Side-chain replacements in a minibinder against an archaeal nucleotidyltransferase domain protein

The target was a nucleotidyltransferase domain-containing protein from Archaea, and the sequence used may be one domain of it. The site comprised a stretch of helix, the following loop and the start of a strand.

Target sequence: MKEQDINGLAEFFQQQKDIKVAYVFGSEAKGSAGKLSDVDIAVYVDGSVSRKNYLGLKLSILGEISSILKTDRIDLVVMNNAPLLLNYNIIKFGKPLTSNEAERARLETKILSAYLDKKPMFEARTNAYLKKVAKAGLE

Starting minibinder, 64 residues: RSRRVLRLFYREFKKYAPPDSKKLAQLDRYFAEYADDPERVLRMIFEEFGFDEKEFEKQRKFLQ

Folding the sequences together gives this model.
Amino acid sequence: MKEQDINGLAEFFQQQKDIKVAYVFGSEAKGSAGKLSDVDIAVYVDGSVSRKNYLGLKLSILGEISSILKTDRIDLVVMNNAPLLLNYNIIKFGKPLTSNEAERARLETKILSAYLDKKPMFEARTNAYLKKVAKAGLE
Amino acid sequence: RSRRVLRLFYREFKKYAPPDSKKLAQLDRYFAEYADDPERVLRMIFEEFGFDEKEFEKQRKFLQ
């Protein structure tokens, strides 16, 4: 994704009163995106936004960023109702598109705290991965 | 341009329909039958999912 596209997204999200924090994540955030990869966007919306309105809000966001990026290969996540592990990966590996550091810090602290409460379950998954990597690397 | 946005909206709506539902079949039919009239397709989808005229007017601007 071009720097101009990132700047356009940042400008758009800065103007949205209902969106407290936004990220690009997935392959675009890691610099490994191909031409056919989706652009993965995550937003954290204000608590005053009713969940019944999430679909309408998503359509508005998708419509606007589709115009900015000139593609329909966009996937949008509302972090407020997303799985914890996905949200943890978003804050850990994603790139912020919004500049309100206080809002971002509050959100990331909440997600990290919840992740640490469930860390033993996630460690079992990580240990299985590390065992797989160790077998491949040690032969 | 309007086809790009309509595809994006259509894909988003399909996430909310059950996989083998009558609504999914209706959405596919609407998209195929009215391919040259994207506002009509969008209106029919919004009516199926219970969105009011305000929501339709808000979103139809992206088809222009």
């Amino acid at each position: 994704m071009k720097e101009q596209d990132i700047n356009g997204l940042a400008e758009f999200f800065q103007q949205q009163k209902d969106i407290k924090v936004a990220y690009v994540f997935g392959s675009e955030a890691k610099g490994s995106a191909g031409k056919l990869s989706d652009v993965d966007i995550a937003v954290y919306v204000d608590g005053s936004v009713s969940r019944k309105n999430y679909l309408g809000l998503k359509l508005s966001i998708l419509g606007e960023i589709s115009s900015i990026l000139k593609t329909d290969r966009i996937d949008l996540v509302v972090m407020n109702n997303a799985p914890l592990l996905l949200n943890y990966n978003i804050i850990k590996f994603g790139k912020p598109l919004t500049s309100n550091e206080a809002e971002r810090a509050r959100l990331e602290t909440k997600i990290l705290s919840a992740y640490l409460d469930k860390k033993p379950m996630f460690e079992a998954r990580t240990n299985a991965y590390l065992k797989k990597v160790a077998k491949a690397g040690l032969e | 341009r309007s086809r790009r946005v309509l595809r994006l909206f259509y894909r988003e709506f399909k996430k909310y329909a059950p996989p083998d539902s009558k609504k999914l079949a209706q959405l596919d039919r609407y998209f195929a039958e009215y391919a040259d009239d994207p506002e009509r397709v969008l209106r029919m989808i919004f009516e199926e999912f219970g969105f009011d005229e305000k929501e339709f007017e808000k979103q139809r601007k992206f088809l222009q």

All structures and outcomes here were computed, and none was tested by experiment.

The target helix offered a nonpolar surface of Leu55, Gly56, Leu59, Leu62 and Gly63, bordered by Lys58, Ser60, Glu64 and Ser66. Beyond it lay Asp72 in the loop and Asp75 in the strand. The binder laid its first helix along this site, with further contacts from its third and fourth helices and the loop between them. Each variant was made from, and compared with, the best design up to that point, called the baseline.

1. The replacement p.Asp52Ser came out ahead in the prediction and became the baseline. Binder position 52 lay in the loop before the fourth helix, and neither aspartate nor serine made a lasting contact with the target. Serine may have suited the loop's shape or local charge, but the contacts did not explain the gain.

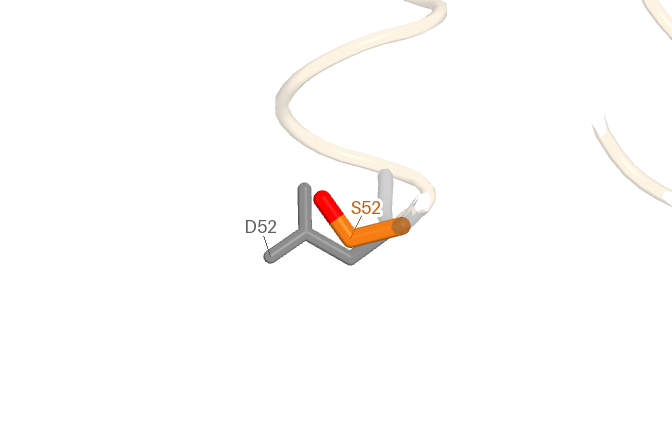
The binder replacement p.Asp52Ser, with the old side chain gray and the new one orange; target residues, blue in close-ups, are too distant to appear here. Here and below, any dashes link polar atoms that lie close in one sampled model; a bond that most other predictions lack is treated as absent in the text.

2. The variant p.Phe9Val + p.Lys58Ile was predicted to be severely damaging and was dropped. Binder Phe9, in the first helix, had rested against target Leu59, while binder Lys58, in the fourth, had only grazed target Ser60. The variant could not be placed reliably on the target. Valine is much shorter than phenylalanine, and both new residues are beta-branched, so lost packing and strained helices were both plausible. Neither replacement was tested alone.

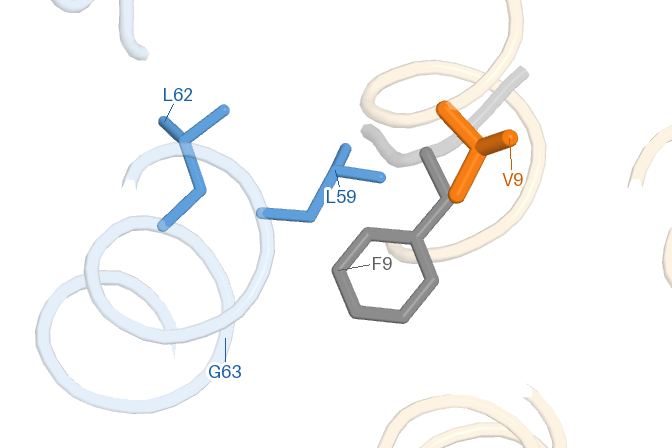
Binder p.Phe9Val, shown with target Leu59, Leu62 and Gly63.

3. With p.Leu8Ile + p.Glu39Val, the binder was predicted to bind more weakly, and the baseline stood. In the first helix, Ile8 met the same target residues as leucine had: Leu62, Asp72 and Ile74. Position 39, in the third helix, had no stable partner on the target in either form. The hydrogen bond from binder Arg4 moved to the backbone of target Ser66, and binder Glu12 lost its packing against target Lys58. This suggested a small shift of the first helix, although either replacement could have caused the setback.

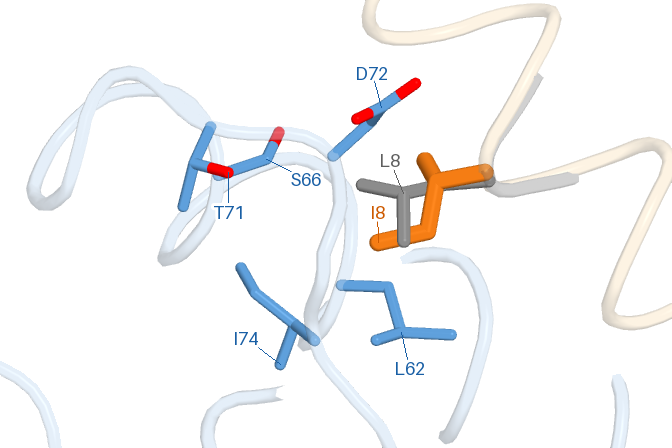
Binder p.Leu8Ile among target Leu62, Ser66, Thr71, Asp72 and Ile74.

4. The pair p.Leu8Thr + p.Gln59Val came out far behind in the prediction and was discarded. Binder Leu8 had nestled against target Leu62, Asp72 and Ile74. Binder Gln59, in the fourth helix, had lain against target Leu59 and hydrogen-bonded to Ser60 and the Gly56 backbone. No dependable bound arrangement emerged for the variant. Threonine offers less nonpolar surface than leucine, and a valine side chain cannot form hydrogen bonds, so two separate parts of the interface may have suffered together.

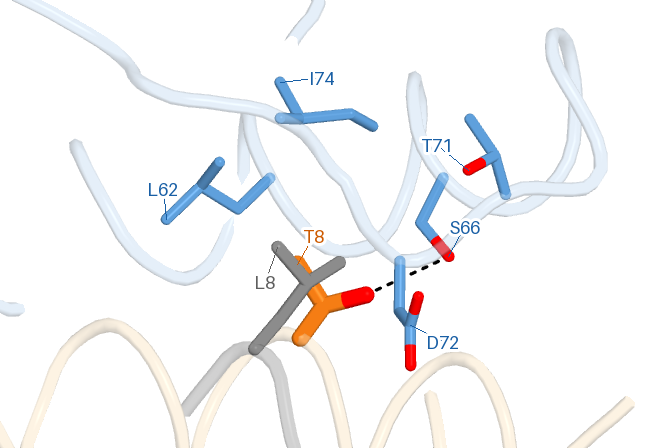
Binder p.Leu8Thr, with target Leu62, Ser66, Thr71, Asp72 and Ile74 nearby.

5. Weaker binding was predicted for p.Tyr16Phe + p.Gln59Asn, leaving the baseline unchanged. In the binder's first helix, Phe16 covered target Leu55 as tyrosine had. Binder Asn59, however, lost both of glutamine's hydrogen bonds and merely brushed target Leu59 and Ser60. Elsewhere, binder Phe51 gained contact with target Gly56, and binder Glu12 stopped packing against target Lys58. The shorter amide looked the likelier cause, though this pair alone could not establish that.

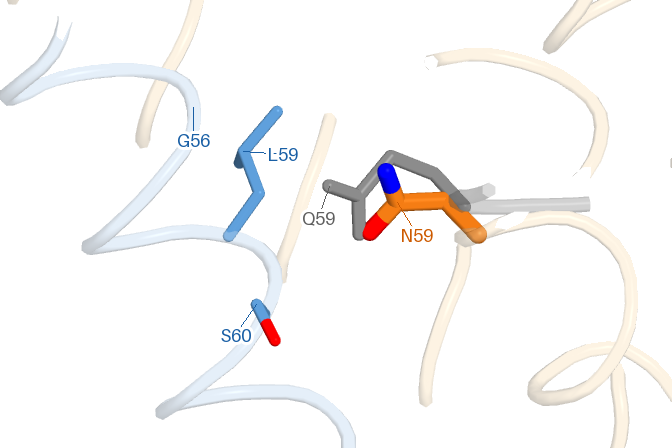
Binder p.Gln59Asn beside target Gly56, Leu59 and Ser60.

6. The combination p.Glu12Leu + p.Tyr16Asn was predicted to bind far more weakly and was not kept. In the first helix, binder Glu12 had formed a salt bridge with target Lys58 while lying against that residue, Leu59 and Leu62. Binder Tyr16 had covered target Leu55. Leucine cannot pair with a charge, and asparagine is a small, polar substitute for a ring. Either loss might explain why the variant had no convincing position on the target.

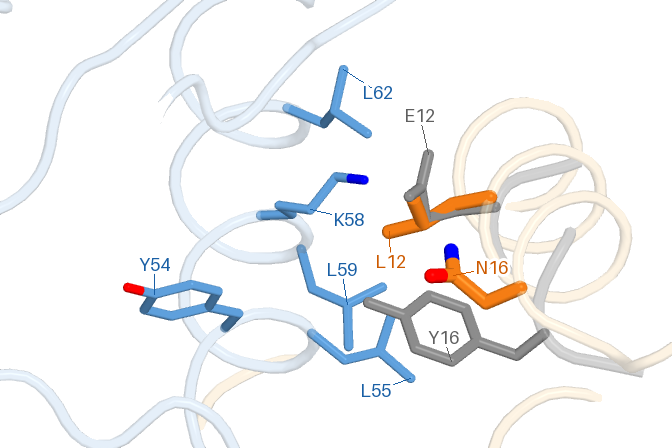
Binder p.Glu12Leu + p.Tyr16Asn, shown with target Tyr54, Leu55, Lys58, Leu59 and Leu62.

7. The single replacement p.Arg4Asn came out behind in the prediction and was set aside. From early in the first helix, binder Arg4 had hydrogen-bonded to target Ser66 and stretched along Lys70, Thr71 and Asp72 in the target loop. Asparagine retained only the Asp72 contact. Packing was also lost between binder Leu8 and target Ile74, and between binder Glu12 and target Lys58. Arginine's length probably let it span the target's helix and loop in a way that asparagine could not.

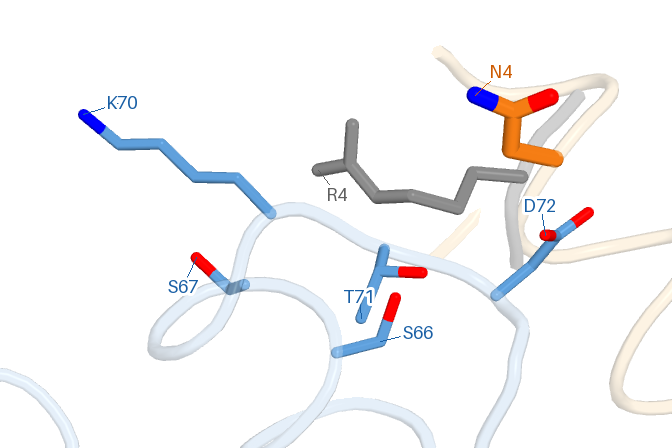
Binder p.Arg4Asn near target Ser66, Ser67, Lys70, Thr71 and Asp72.

8. The replacement p.Arg29Tyr was predicted to be damaging, so arginine stayed. This position belonged to the binder's second helix, and neither side chain engaged the target consistently. The interface offered no explanation, though an effect on the binder's own helix or overall charge was possible.

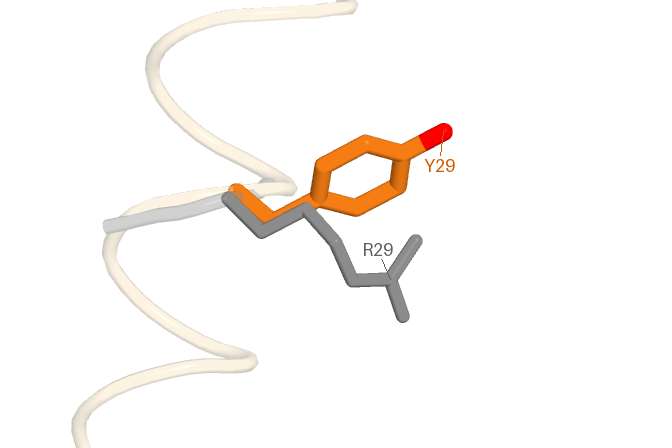
Binder p.Arg29Tyr, with no target residue near enough to be drawn.

9. For p.Phe49Ala, the prediction was much weaker binding, and the baseline was retained. Binder Phe49, in the third helix, had made no persistent target contact, yet the alanine variant could not be positioned with any certainty. Removing a large ring may have left a cavity in the binder and unsettled the residues that did meet the target.

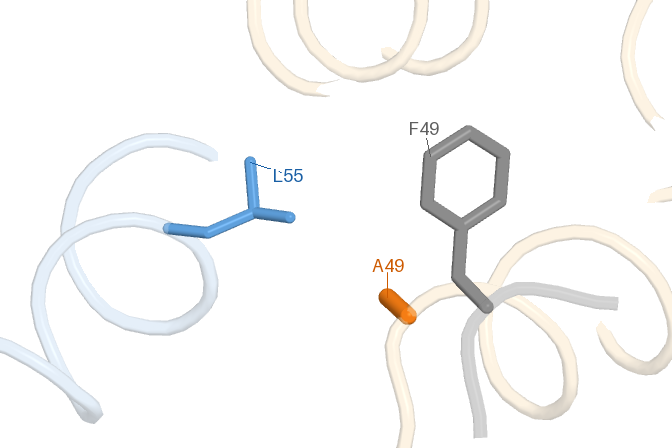
Binder p.Phe49Ala, shown with target Leu55.

10. On its own, p.Gln59Asn was predicted to bind more weakly and was not adopted. Binder Asn59 again only skimmed target Leu59 and Ser60, without glutamine's hydrogen bonds to Ser60 and the Gly56 backbone. The two side chains carry the same amide and differ by one methylene, which pointed to reach as the missing property. This replacement could therefore have accounted for the setback in variant 5.

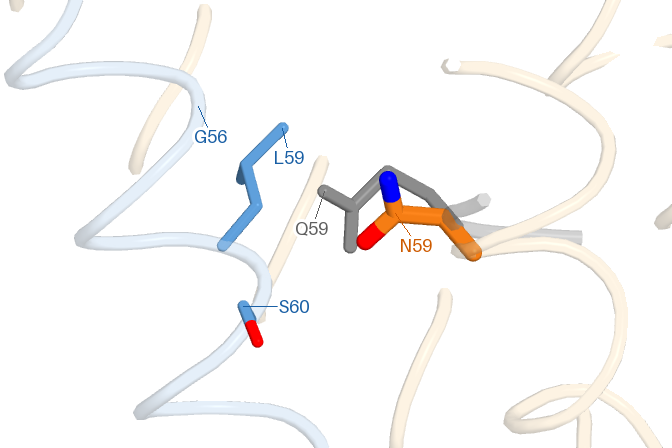
Binder p.Gln59Asn, with target Gly56, Leu59 and Ser60 alongside.

11. The variant p.Phe62Ile fell far behind in the prediction and was rejected. In the fourth helix, binder Phe62 had lain across target Ser60, Gly63 and Glu64; with isoleucine, no trustworthy complex was obtained. A glycine leaves an open patch on a helix, where a flat ring can approach the backbone. Isoleucine, although hydrophobic, probably lacked the shape to cover that patch.

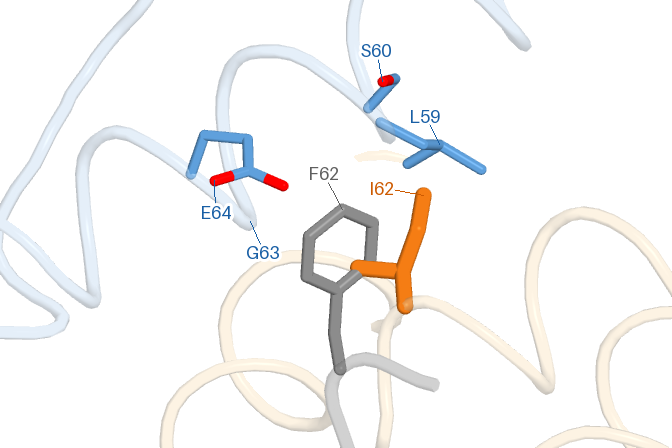
Binder p.Phe62Ile opposite target Leu59, Ser60, Gly63 and Glu64.

12. Together, p.Phe31Tyr + p.Glu47Lys were predicted to be advantageous, and both joined Ser52 in the baseline. The positions lay in the binder's second and third helices, respectively, and had no sustained target contact before or after. Binder Leu8 lost its packing against target Ile74, as did binder Glu12 against target Lys58, so the contacts did not account for the gain. The added hydroxyl or the reversed charge might have helped within the binder, but their contributions could not be separated.

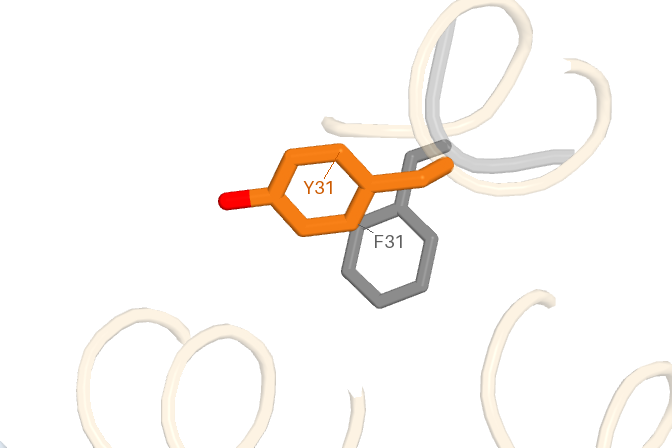
Binder p.Phe31Tyr, with no target residue close enough to show.

13. Taken alone, p.Tyr16Phe was predicted to be tolerated, coming out about level, and the baseline kept tyrosine. Both rings sat against target Leu55. The hydroxyl therefore seemed dispensable, as might be expected where the partner was a nonpolar leucine side chain.

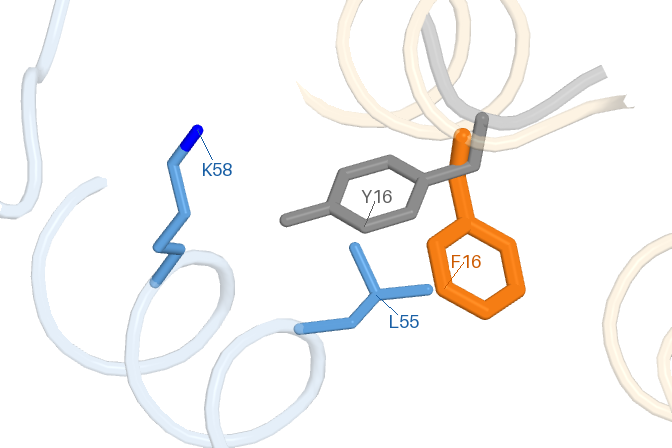
Binder p.Tyr16Phe beside target Leu55 and Lys58.

14. With p.Gln59Arg, the binder was predicted to bind more tightly, and this became the baseline. In the preceding baseline, binder Gln59 had touched target Leu59 and hydrogen-bonded to Ser60, but no longer bonded to Gly56. Arginine gave up the Leu59 contact, kept the Ser60 bond, and both packed against target Gly56 and hydrogen-bonded to its backbone. Binder Phe51 also gained contact with that glycine. Asparagine, glutamine and arginine thus fared progressively better here, suggesting that a long hydrogen-bond donor best reached this exposed backbone.

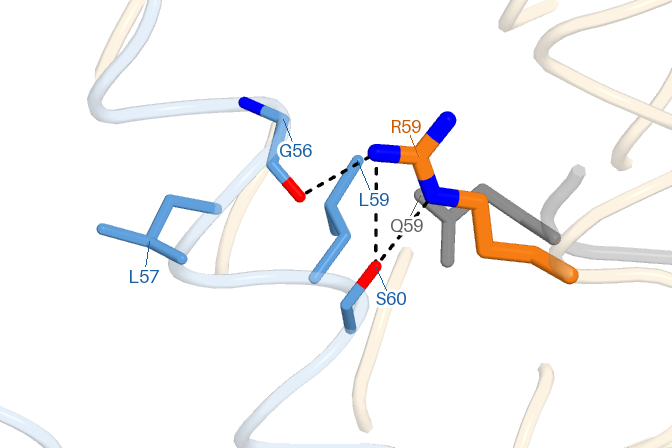
Binder p.Gln59Arg, shown with target Gly56, Leu57, Leu59 and Ser60.

15. The replacement p.Phe13His was predicted to be highly damaging and went no further. Binder Phe13, in the first helix, had bridged target Leu55 and Leu59, whereas the histidine variant had no well-defined binding mode. Histidine retains a ring but is smaller and more polar, and burying its nitrogens against two leucines would probably have been costly.

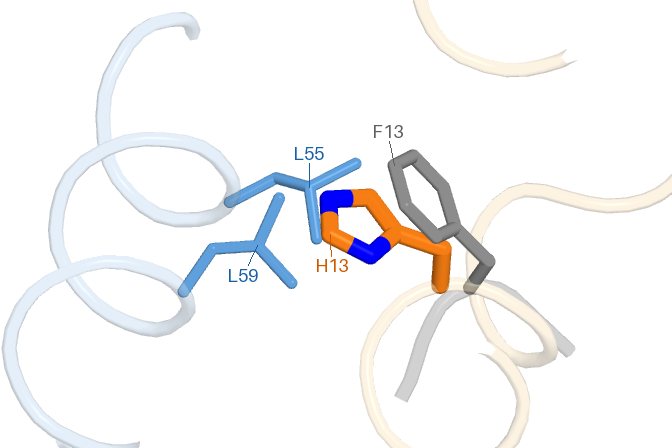
Binder p.Phe13His, overlaid on the earlier design's pose, with target Leu55 and Leu59.

16. The variant p.Lys15Gln + p.Phe62Thr came out far behind in the prediction, and neither replacement was retained. In the first helix, binder Lys15 had formed a salt bridge with target Asp75 while sitting near the like charge of target Lys58. Glutamine would remove both the attraction and the repulsion. Threonine took away the ring over target Ser60, Gly63 and Glu64, and the variant's placement was too uncertain to give new contacts. Variant 11 made the missing ring a strong suspect, but the effect of Gln15 remained unknown.

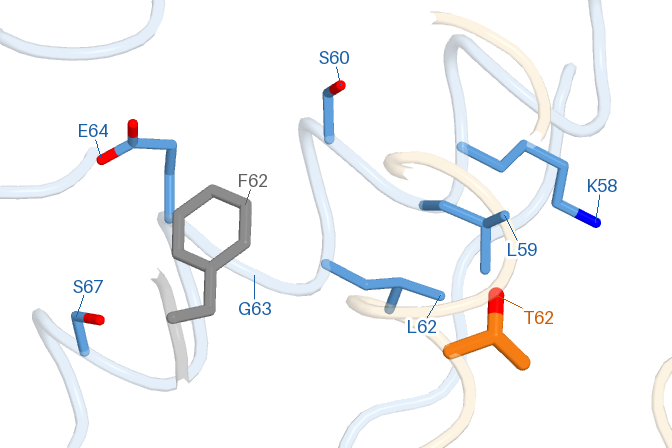
Binder p.Phe62Thr, overlaid on the earlier design's pose, with target residues including Ser60, Gly63 and Glu64.

17. Much weaker binding was predicted for p.Phe51Gln, so phenylalanine stayed. From its loop, binder Phe51 had covered target Leu55 and Gly56, while glutamine made only glancing contact with Leu55. The hydrogen bond from binder Arg4 to target Ser66, at the other end of the site, also disappeared. The ring probably both shielded this nonpolar patch and helped to seat the binder as a whole.

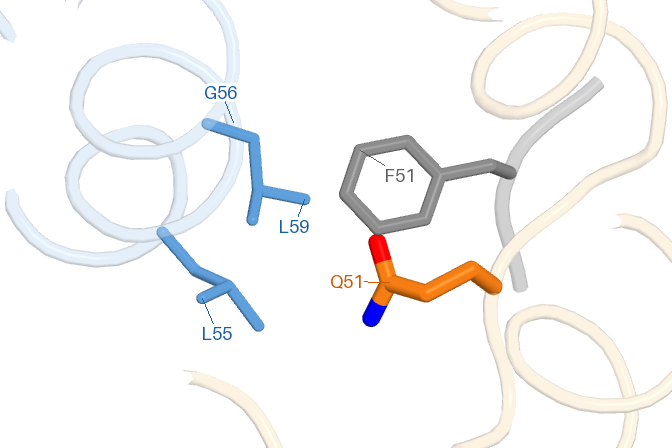
Binder p.Phe51Gln near target Leu55, Gly56 and Leu59.

18. The pair p.Arg1Ser + p.Tyr16Phe came out ahead in the prediction, and both were carried forward. At the binder's amino terminus, neither arginine nor serine held a contact with the target, and binder Phe16 lay against target Leu55 just as tyrosine had. These contacts left the improvement unexplained. The neutral result of variant 13 hinted at a role for Ser1, but that replacement was never tested alone, and the baseline had since changed.

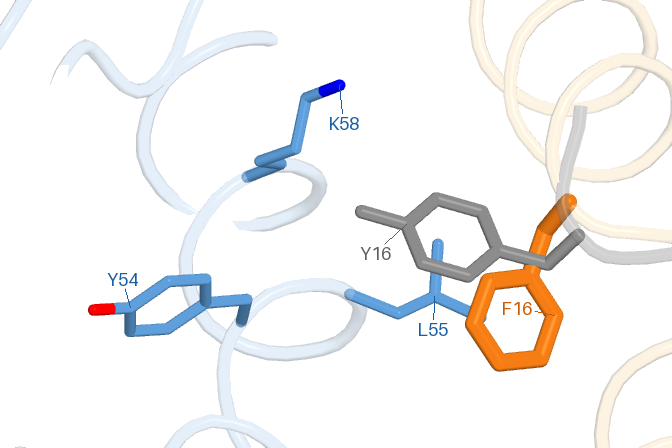
Binder p.Tyr16Phe, shown with target Tyr54, Leu55 and Lys58.

Variant 18 was the best design overall, carrying p.Arg1Ser + p.Tyr16Phe + p.Phe31Tyr + p.Glu47Lys + p.Asp52Ser + p.Gln59Arg. It came out far ahead of the starting design in the prediction, with a confidently modelled interface.

Final sequence: SSRRVLRLFYREFKKFAPPDSKKLAQLDRYYAEYADDPERVLRMIFKEFGFSEKEFEKRRKFLQ

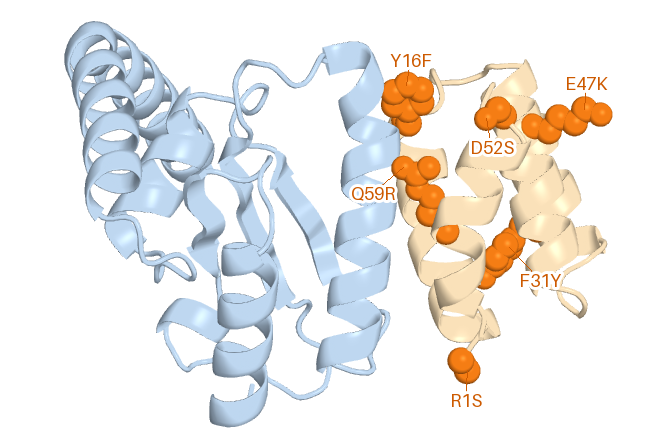
The whole final complex, with the target pale blue, the binder pale orange and the side chains that differ from the start as orange spheres.

Against this target, the predictions favored aromatic cover for the leucines and glycines of the site's helix. Binder Phe9, Phe13 and Phe46 met target Leu59, while binder Phe13, Phe16 and Phe51 met target Leu55, and binder Phe62 lay over target Gly63. Binder position 16 accepted either tyrosine or phenylalanine. Binder Leu8 extended the nonpolar contact to target Leu62, although it was only ever replaced alongside another residue.

Around this center, the predictions favored long polar side chains: binder Arg59 for target Gly56 and Ser60, and binder Arg4 for target Ser66 and the adjoining loop. The final model also paired binder Arg7 and Arg11 with target Asp72, and binder Glu12, Lys15 and Lys61 with target Lys58, Asp75 and Glu64, respectively. None of those salt bridges was tested in isolation.

Positions outside the interface also mattered, in both directions. The replacements that the predictions argued against were shorter side chains at binder positions 4 and 59, polar ones at 13 and 51, tyrosine at 29, and loss of the ring at 62 or at 49, even though the latter had no lasting contact with the target.